# Designing a minibinder for B9 domain-containing protein 2

The target is the C2 B9-type domain of human B9 domain-containing protein 2.

Target sequence: AEVHVIGQIIGASGFSESSLFCKWGIHTGAAWKLLSGVREGQTQVDTPQIGDMAYWSHPIDLHFATKGLQGWPRLHFQVWSQDSFGRCQLAGYGFCHVPSSPGTHQLACPTWRPLGS

Starting binder: MPDQDELVEIGRKLGLQVIIMPLHFFVVGDDDENFTPEQLEKYRAQARAELLREAEENKLKKLQK

Co-folded model of the target and the binder:
Amino acid sequence: AEVHVIGQIIGASGFSESSLFCKWGIHTGAAWKLLSGVREGQTQVDTPQIGDMAYWSHPIDLHFATKGLQGWPRLHFQVWSQDSFGRCQLAGYGFCHVPSSPGTHQLACPTWRPLGS
Amino acid sequence: MPDQDELVEIGRKLGLQVIIMPLHFFVVGDDDENFTPEQLEKYRAQARAELLREAEENKLKKLQK
């Protein structure tokens, strides 16, 4: 079977930091083969101007072949902040699975702040 | 299906940090779900067009709000 995943990382809400970017990746089990696209990427930096939402509109366009349902694709995210000195700090991380039913989905993937740092 | 603004507000009420990500995905099987290459590309093009429209709308929200 073949699976097409076409979407975008619109942005992130609820972060108090002023300059944010996101590193993302997708993991699959051994029975999944990437036919087109890239398994990871990084957004540009965005500074929220109104409210607390960063906007990236970062595209995801992936095409897999799979022999079964084991190892279903899982997205992971790292939200990073950049301070006025150009130093980057991890602001949050999270995971979510590609939904198991075909169709159109609006995902809200929660993230967690790292302990310490 | 909740829209982007509803998901953002729910996260704010719960004190959560969330990533908002629309996805379209299609499964094409060997036996039961035969799409012609033209049909598949039509569905993919429609998904891409919707995502571009959403990106433009969000760009306007950022500038206006």
């Amino acid at each position: 079977a073949e699976v097409h995943v076409i979407g975008q990382i619109i942005g992130a809400s609820g972060f108090s930091e002023s300059s944010l970017f996101c590193k993302w990746g997708i993991h699959t089990g051994a029975a999944w083969k990437l036919l087109s696209g890239v398994r990871e990427g990084q957004t540009q930096v965005d500074t929220p101007q109104i409210g607390d939402m960063a906007y990236w509109s970062h595209p995801i366009d992936l095409h897999f072949a799979t022999k079964g349902l084991q190892g279903w694709p899982r997205l992971h995210f790292q939200v990073w902040s950049q301070d006025s000195f150009g130093r980057c700090q991890l602001a949050g991380y999270g995971f979510c699975h590609v939904p198991s039913s075909p169709g159109t989905h609006q995902l809200a993937c929660p993230t967690w702040r790292p302990l310490g740092s | 299906m909740p829209d982007q603004d509803e998901l953002v507000e729910i996260g704010r009420k719960l004190g959560l940090q969330v990533i908002i990500m629309p996805l379209h995905f299609f499964v094409v099987g060997d036996d039961d779900e035969n799409f012609t290459p033209e049909q598949l590309e039509k569905y993919r093009a429609q998904a891409r067009a919707e995502l571009l429209r959403e990106a433009e709308e969000n760009k306007l929200k950022k500038l206006q709000k």

All structures and binding effects described here come from a predictive model, not from laboratory measurements.

## The second helix and the central strand

What happens when K62Y puts an aromatic ring near the end of the binder's second helix? The variant is predicted to bind worse than the start, which remains the working design. The lysine forms a salt bridge with target D46 and lies against target Q49 and Y55, whereas the tyrosine cannot be placed reliably. Losing the charge pair is a plausible cause.

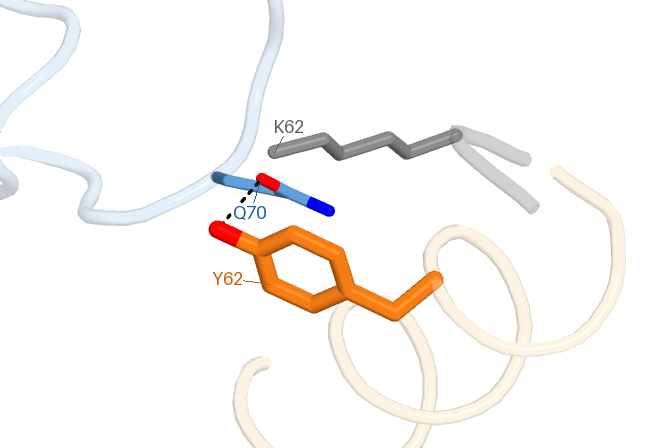
K62Y, with the old binder overlaid on the new pose, the old side chain in gray, the new one in orange and target Q70 in blue. These views use one predicted model apiece and draw its polar contacts as dashes; some don't hold up in repeat predictions, and the text doesn't count them.

How does Q4T+I20W, in the first helix and the strand, fare? It comes out behind in the prediction. Binder Q4 originally touches target I10, while binder I20 makes backbone hydrogen bonds with target I10 and G11 and rests against target M53 and A108. Neither replacement has a well-defined position. Tryptophan may be too bulky here, though either mutation could be responsible.

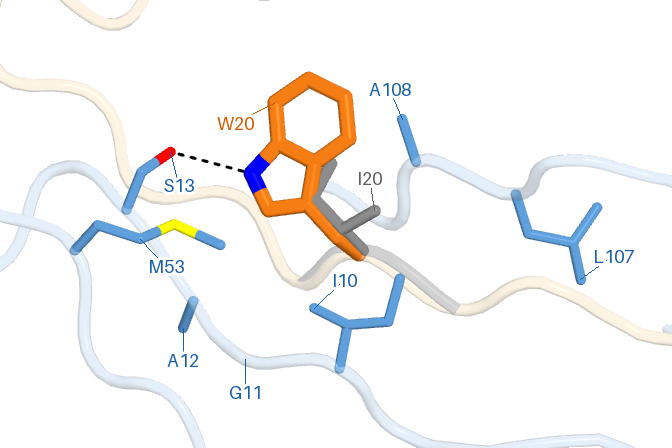
I20W among target I10, G11, M53 and A108.

What does P22K do in the middle of the strand? It is predicted to boost binding, and this variant becomes the working design. The backbone hydrogen bond with target Q8 persists, while side-chain contact moves from target Q8, I10 and Q106 to T104. Proline lacks an amide hydrogen and restricts the backbone, so lysine probably suits an extended, paired strand better.

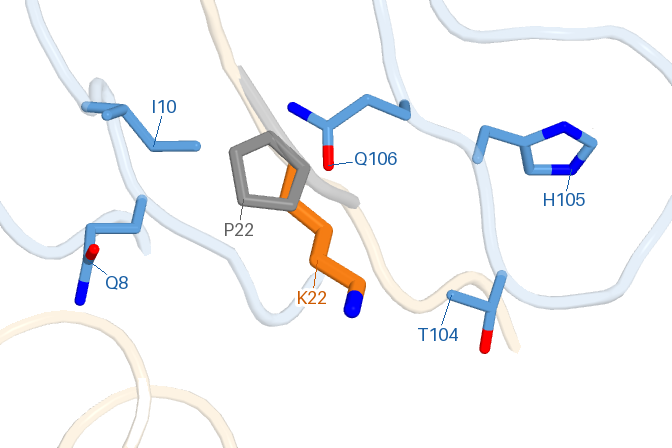
P22K beside target Q8, I10, T104 and Q106.

## The N-terminus and the early strand

Does M1Q+M21I make a difference? Predicted binding is about the same, and neither mutation is kept. Glutamine gives up binder M1's contacts with target T104, H105 and Q106. Isoleucine loses a hydrogen bond to target Q106, but stays against target F77 and L107 and also reaches I9, suggesting that this hydrophobic patch accepts more than one side-chain shape.

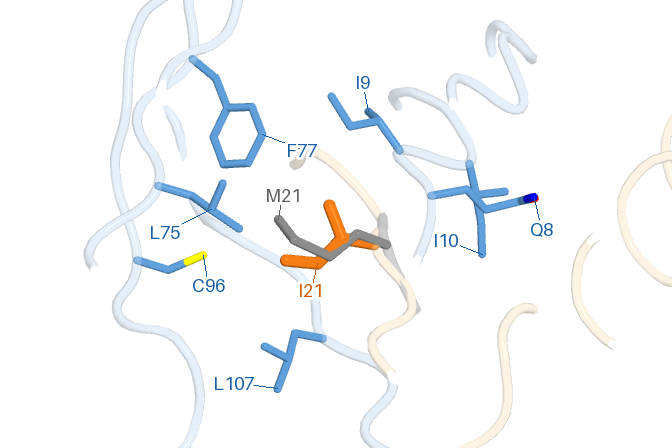
M21I with target I9, L75, F77 and L107.

What about two asparagines, M1N+Q17N? The prediction is essentially level, so the working design stands. Binder N1 trades methionine's packing for a hydrogen bond to the backbone of target T104. The shorter N17 loses a hydrogen bond to target G14, yet still lies against G14 and F15 and pairs with the backbone of target T111, which may be enough.

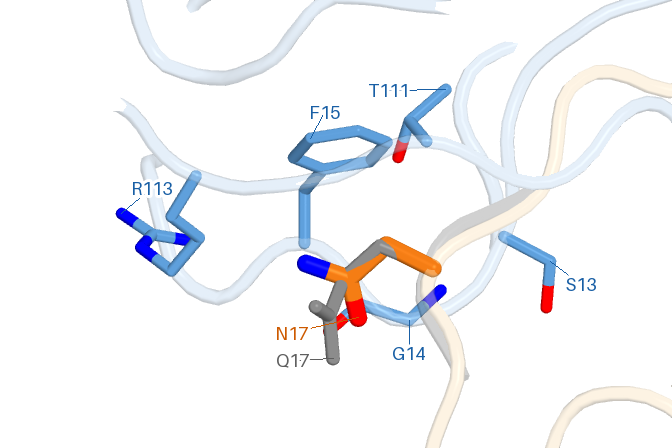
Q17N near target G14, F15 and T111.

## Side chains of the second helix and strand

How does the larger ring of K62W compare with lysine? The result is a large predicted loss. The salt bridge to target D46 and the contact with target Y55 give way to a tryptophan whose placement is uncertain. Both aromatic replacements remove the positive charge, supporting the inference that it matters here.

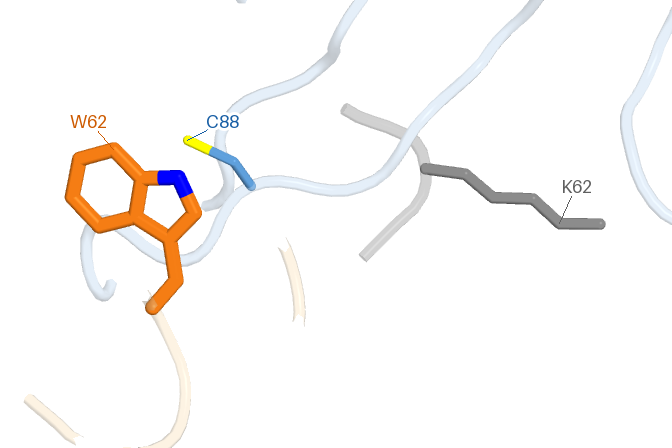
K62W and target C88, with the old binder overlaid on the new pose.

What follows when V18H+L23H places two histidines in the strand? The predicted effect is negative. Both positions keep their backbone hydrogen bonds, to target S13 and H105 respectively. Binder H18 still touches target A108, and binder H23 adds target V5, P99 and H105 to the existing L107 contact. Polar rings may suit these largely nonpolar surroundings poorly, but the contacts alone do not explain the loss.

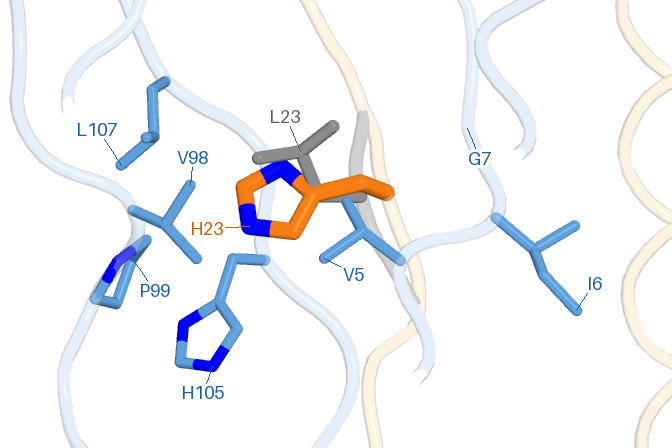
L23H among target V5, P99, H105 and L107.

Where does I20F+A55H land? It comes out far behind in the prediction. Binder I20 fits against target I10, M53 and A108, while binder A55 only grazes target Q8 and S57; the model is unsure where either replacement sits. Both variants with an aromatic residue at position 20 lose ground, hinting at limited room, although each carries a second mutation.

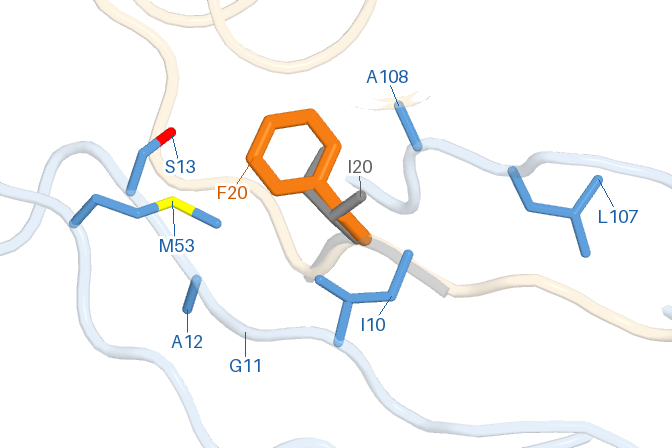
I20F with target I10, G11, M53 and A108.

## The first helix and its neighbors

What is the effect of M1N+Q4E? It is predicted to diminish binding sharply. The asparagine holds no lasting contact, and glutamate only skims target I10, M53, Y55 and Q106, where glutamine rests against I10. Since M1N is tolerated alongside Q17N, suspicion falls on placing a negative charge beside this partly hydrophobic surface.

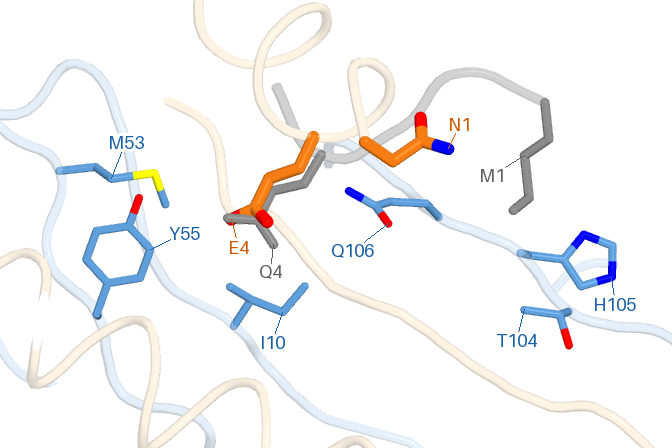
M1N+Q4E with target I10, M53, Y55, T104, H105 and Q106.

How does the binder respond to L7W+K22L? It is predicted to bind much worse. Binder L7 spans target Q106, L107 and A108, but tryptophan retains only A108. Leucine at position 22 keeps the backbone bond with target Q8 and shifts from target T104 to Q106, while binder M1 loses its packing. A bulky ring may displace the first helix, though removing the lysine could also contribute.

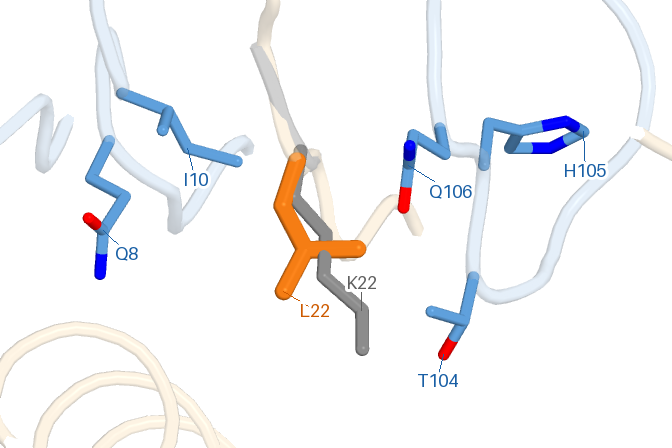
K22L beside target Q8, T104 and Q106.

And what does M1N do alone? The predicted effect is neutral, and the mutation is not carried forward. Packing against target T104, H105 and Q106 disappears at no evident cost, so the terminal methionine seems dispensable. This also points to Q4E as the main liability in M1N+Q4E.

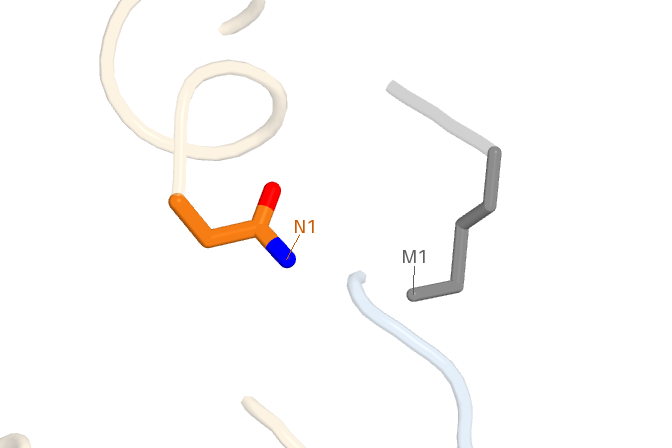
M1N, with the old binder overlaid on the new pose and no target residue close enough to draw.

## Along the strand and its flanks

What comes of the smaller side chains in D3S+F25V? They bring a large predicted gain, and both enter the working design. Binder position 3 only brushes target Q106 before and after. Binder F25 contacts target V3, W72, V98, S100, S101 and P102, whereas valine keeps just P102 and the backbone bond with target G103. Elsewhere, binder P2 and Q4 gain hydrogen bonds to target Q106 and Y55, respectively. Valine's preference for strands may help, as may removing aspartate's charge; the two effects cannot be separated.

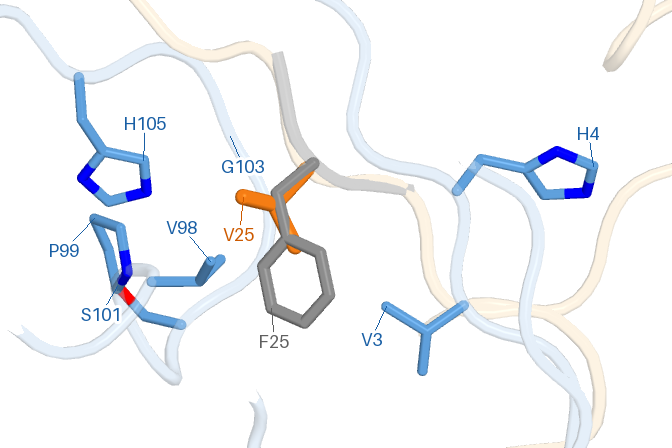
F25V near target V3, V98, S101 and G103.

Do the conservative swaps M21L+R44K matter? The variant is predicted to bind better and becomes the working design. Leucine stays against target F77 and L107 but leaves C96, and lysine reproduces arginine's contacts with target H4 and I6. Binder L23 gains contact with target V98. A subtly better fit is possible, but these small shifts single out neither mutation.

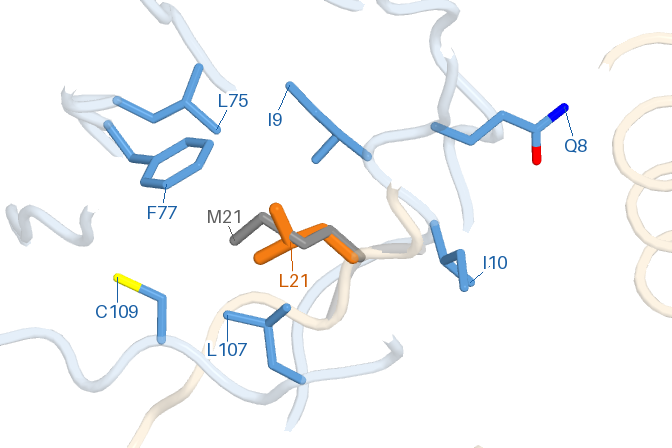
M21L among target I9, L75, F77 and L107.

Which way does Q17R+L52A move the prediction? Predicted binding hardly changes, and the pair is set aside. Arginine preserves the backbone pairing with target T111 but loses the hydrogen bond to target G14. It also meets target R113, where like charges may offset the added packing. Binder position 52 remains at the fringe of target Q8.

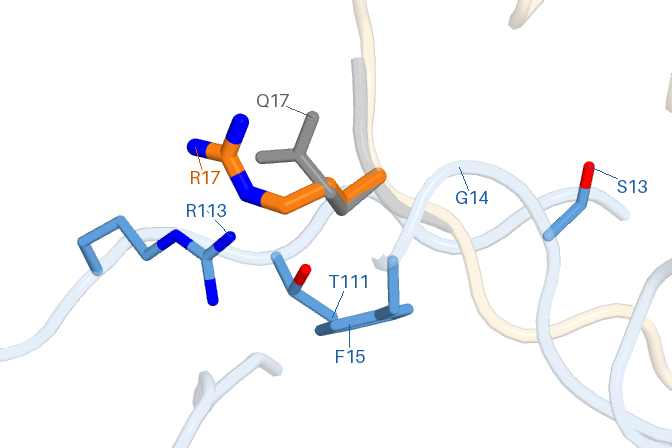
Q17R near target G14, F15, T111 and R113.

What happens with V28Q+R48I, in the strand and second helix? The pair is predicted to diminish binding and is not kept. Binder position 28 retains its backbone bond with target E2. Isoleucine, however, loses binder R48's salt bridge to target D61 and scarcely reaches target I6, while binder K44 lets go of target H4. The lost charge pair is a likely cause, though V28Q is not tested alone.

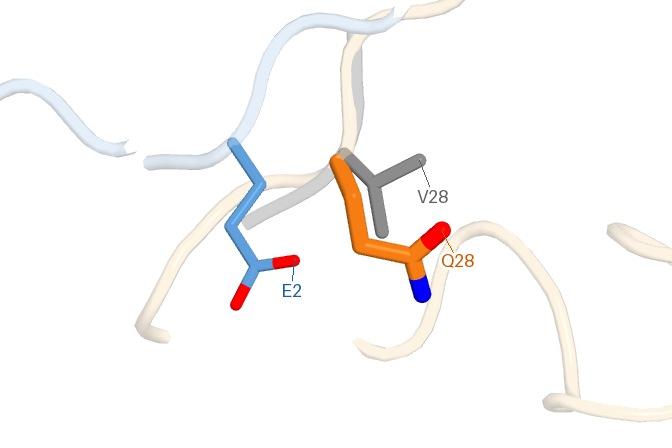
V28Q beside target E2.

## The whole interface

The best design carries D3S+M21L+P22K+F25V+R44K. It is predicted to bind far better than the start, with a confidently modelled interface.

Final binder: MPSQDELVEIGRKLGLQVIILKLHVFVVGDDDENFTPEQLEKYKAQARAELLREAEENKLKKLQK

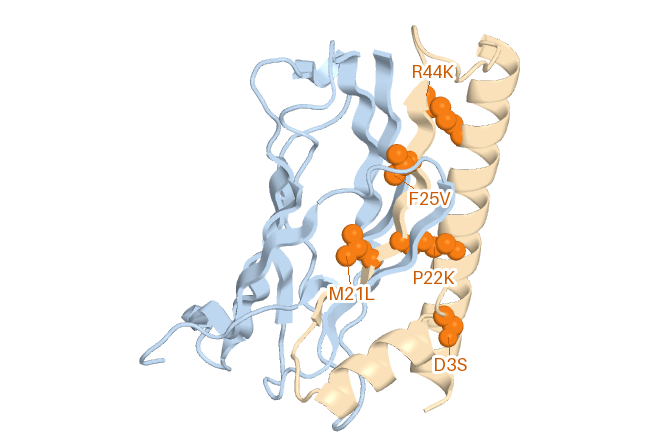
The final complex, with the target in pale blue, the binder in pale orange and side chains that differ from the start as orange spheres.

The predictions favor a binder whose residues 17 to 28 pair, backbone to backbone, with target segments E2 to S13 and G103 to T111. Along this strand they favor aliphatic side chains of moderate size: binder V18 and I20 by target A108, binder I19 and L21 by target F77, binder L23 by target V98 and binder V25 by target P102. Lysine is preferred to proline at position 22.

On the flanks, the favored binder has a neutral Q4 by target Y55, L7 against target Q106 to A108, and K44 on target H4 and I6. Positive charges at binder positions 48 and 62 face target D61 and D46, while binder positions 1 and 17 tolerate the replacements tried.

The predictions argue against aromatics at binder position 62 and glutamate at 4. With less certainty, because the mutations come in pairs, they also discourage large rings at 7 and 20, histidines at 18 and 23, and removing the positive charge at 48.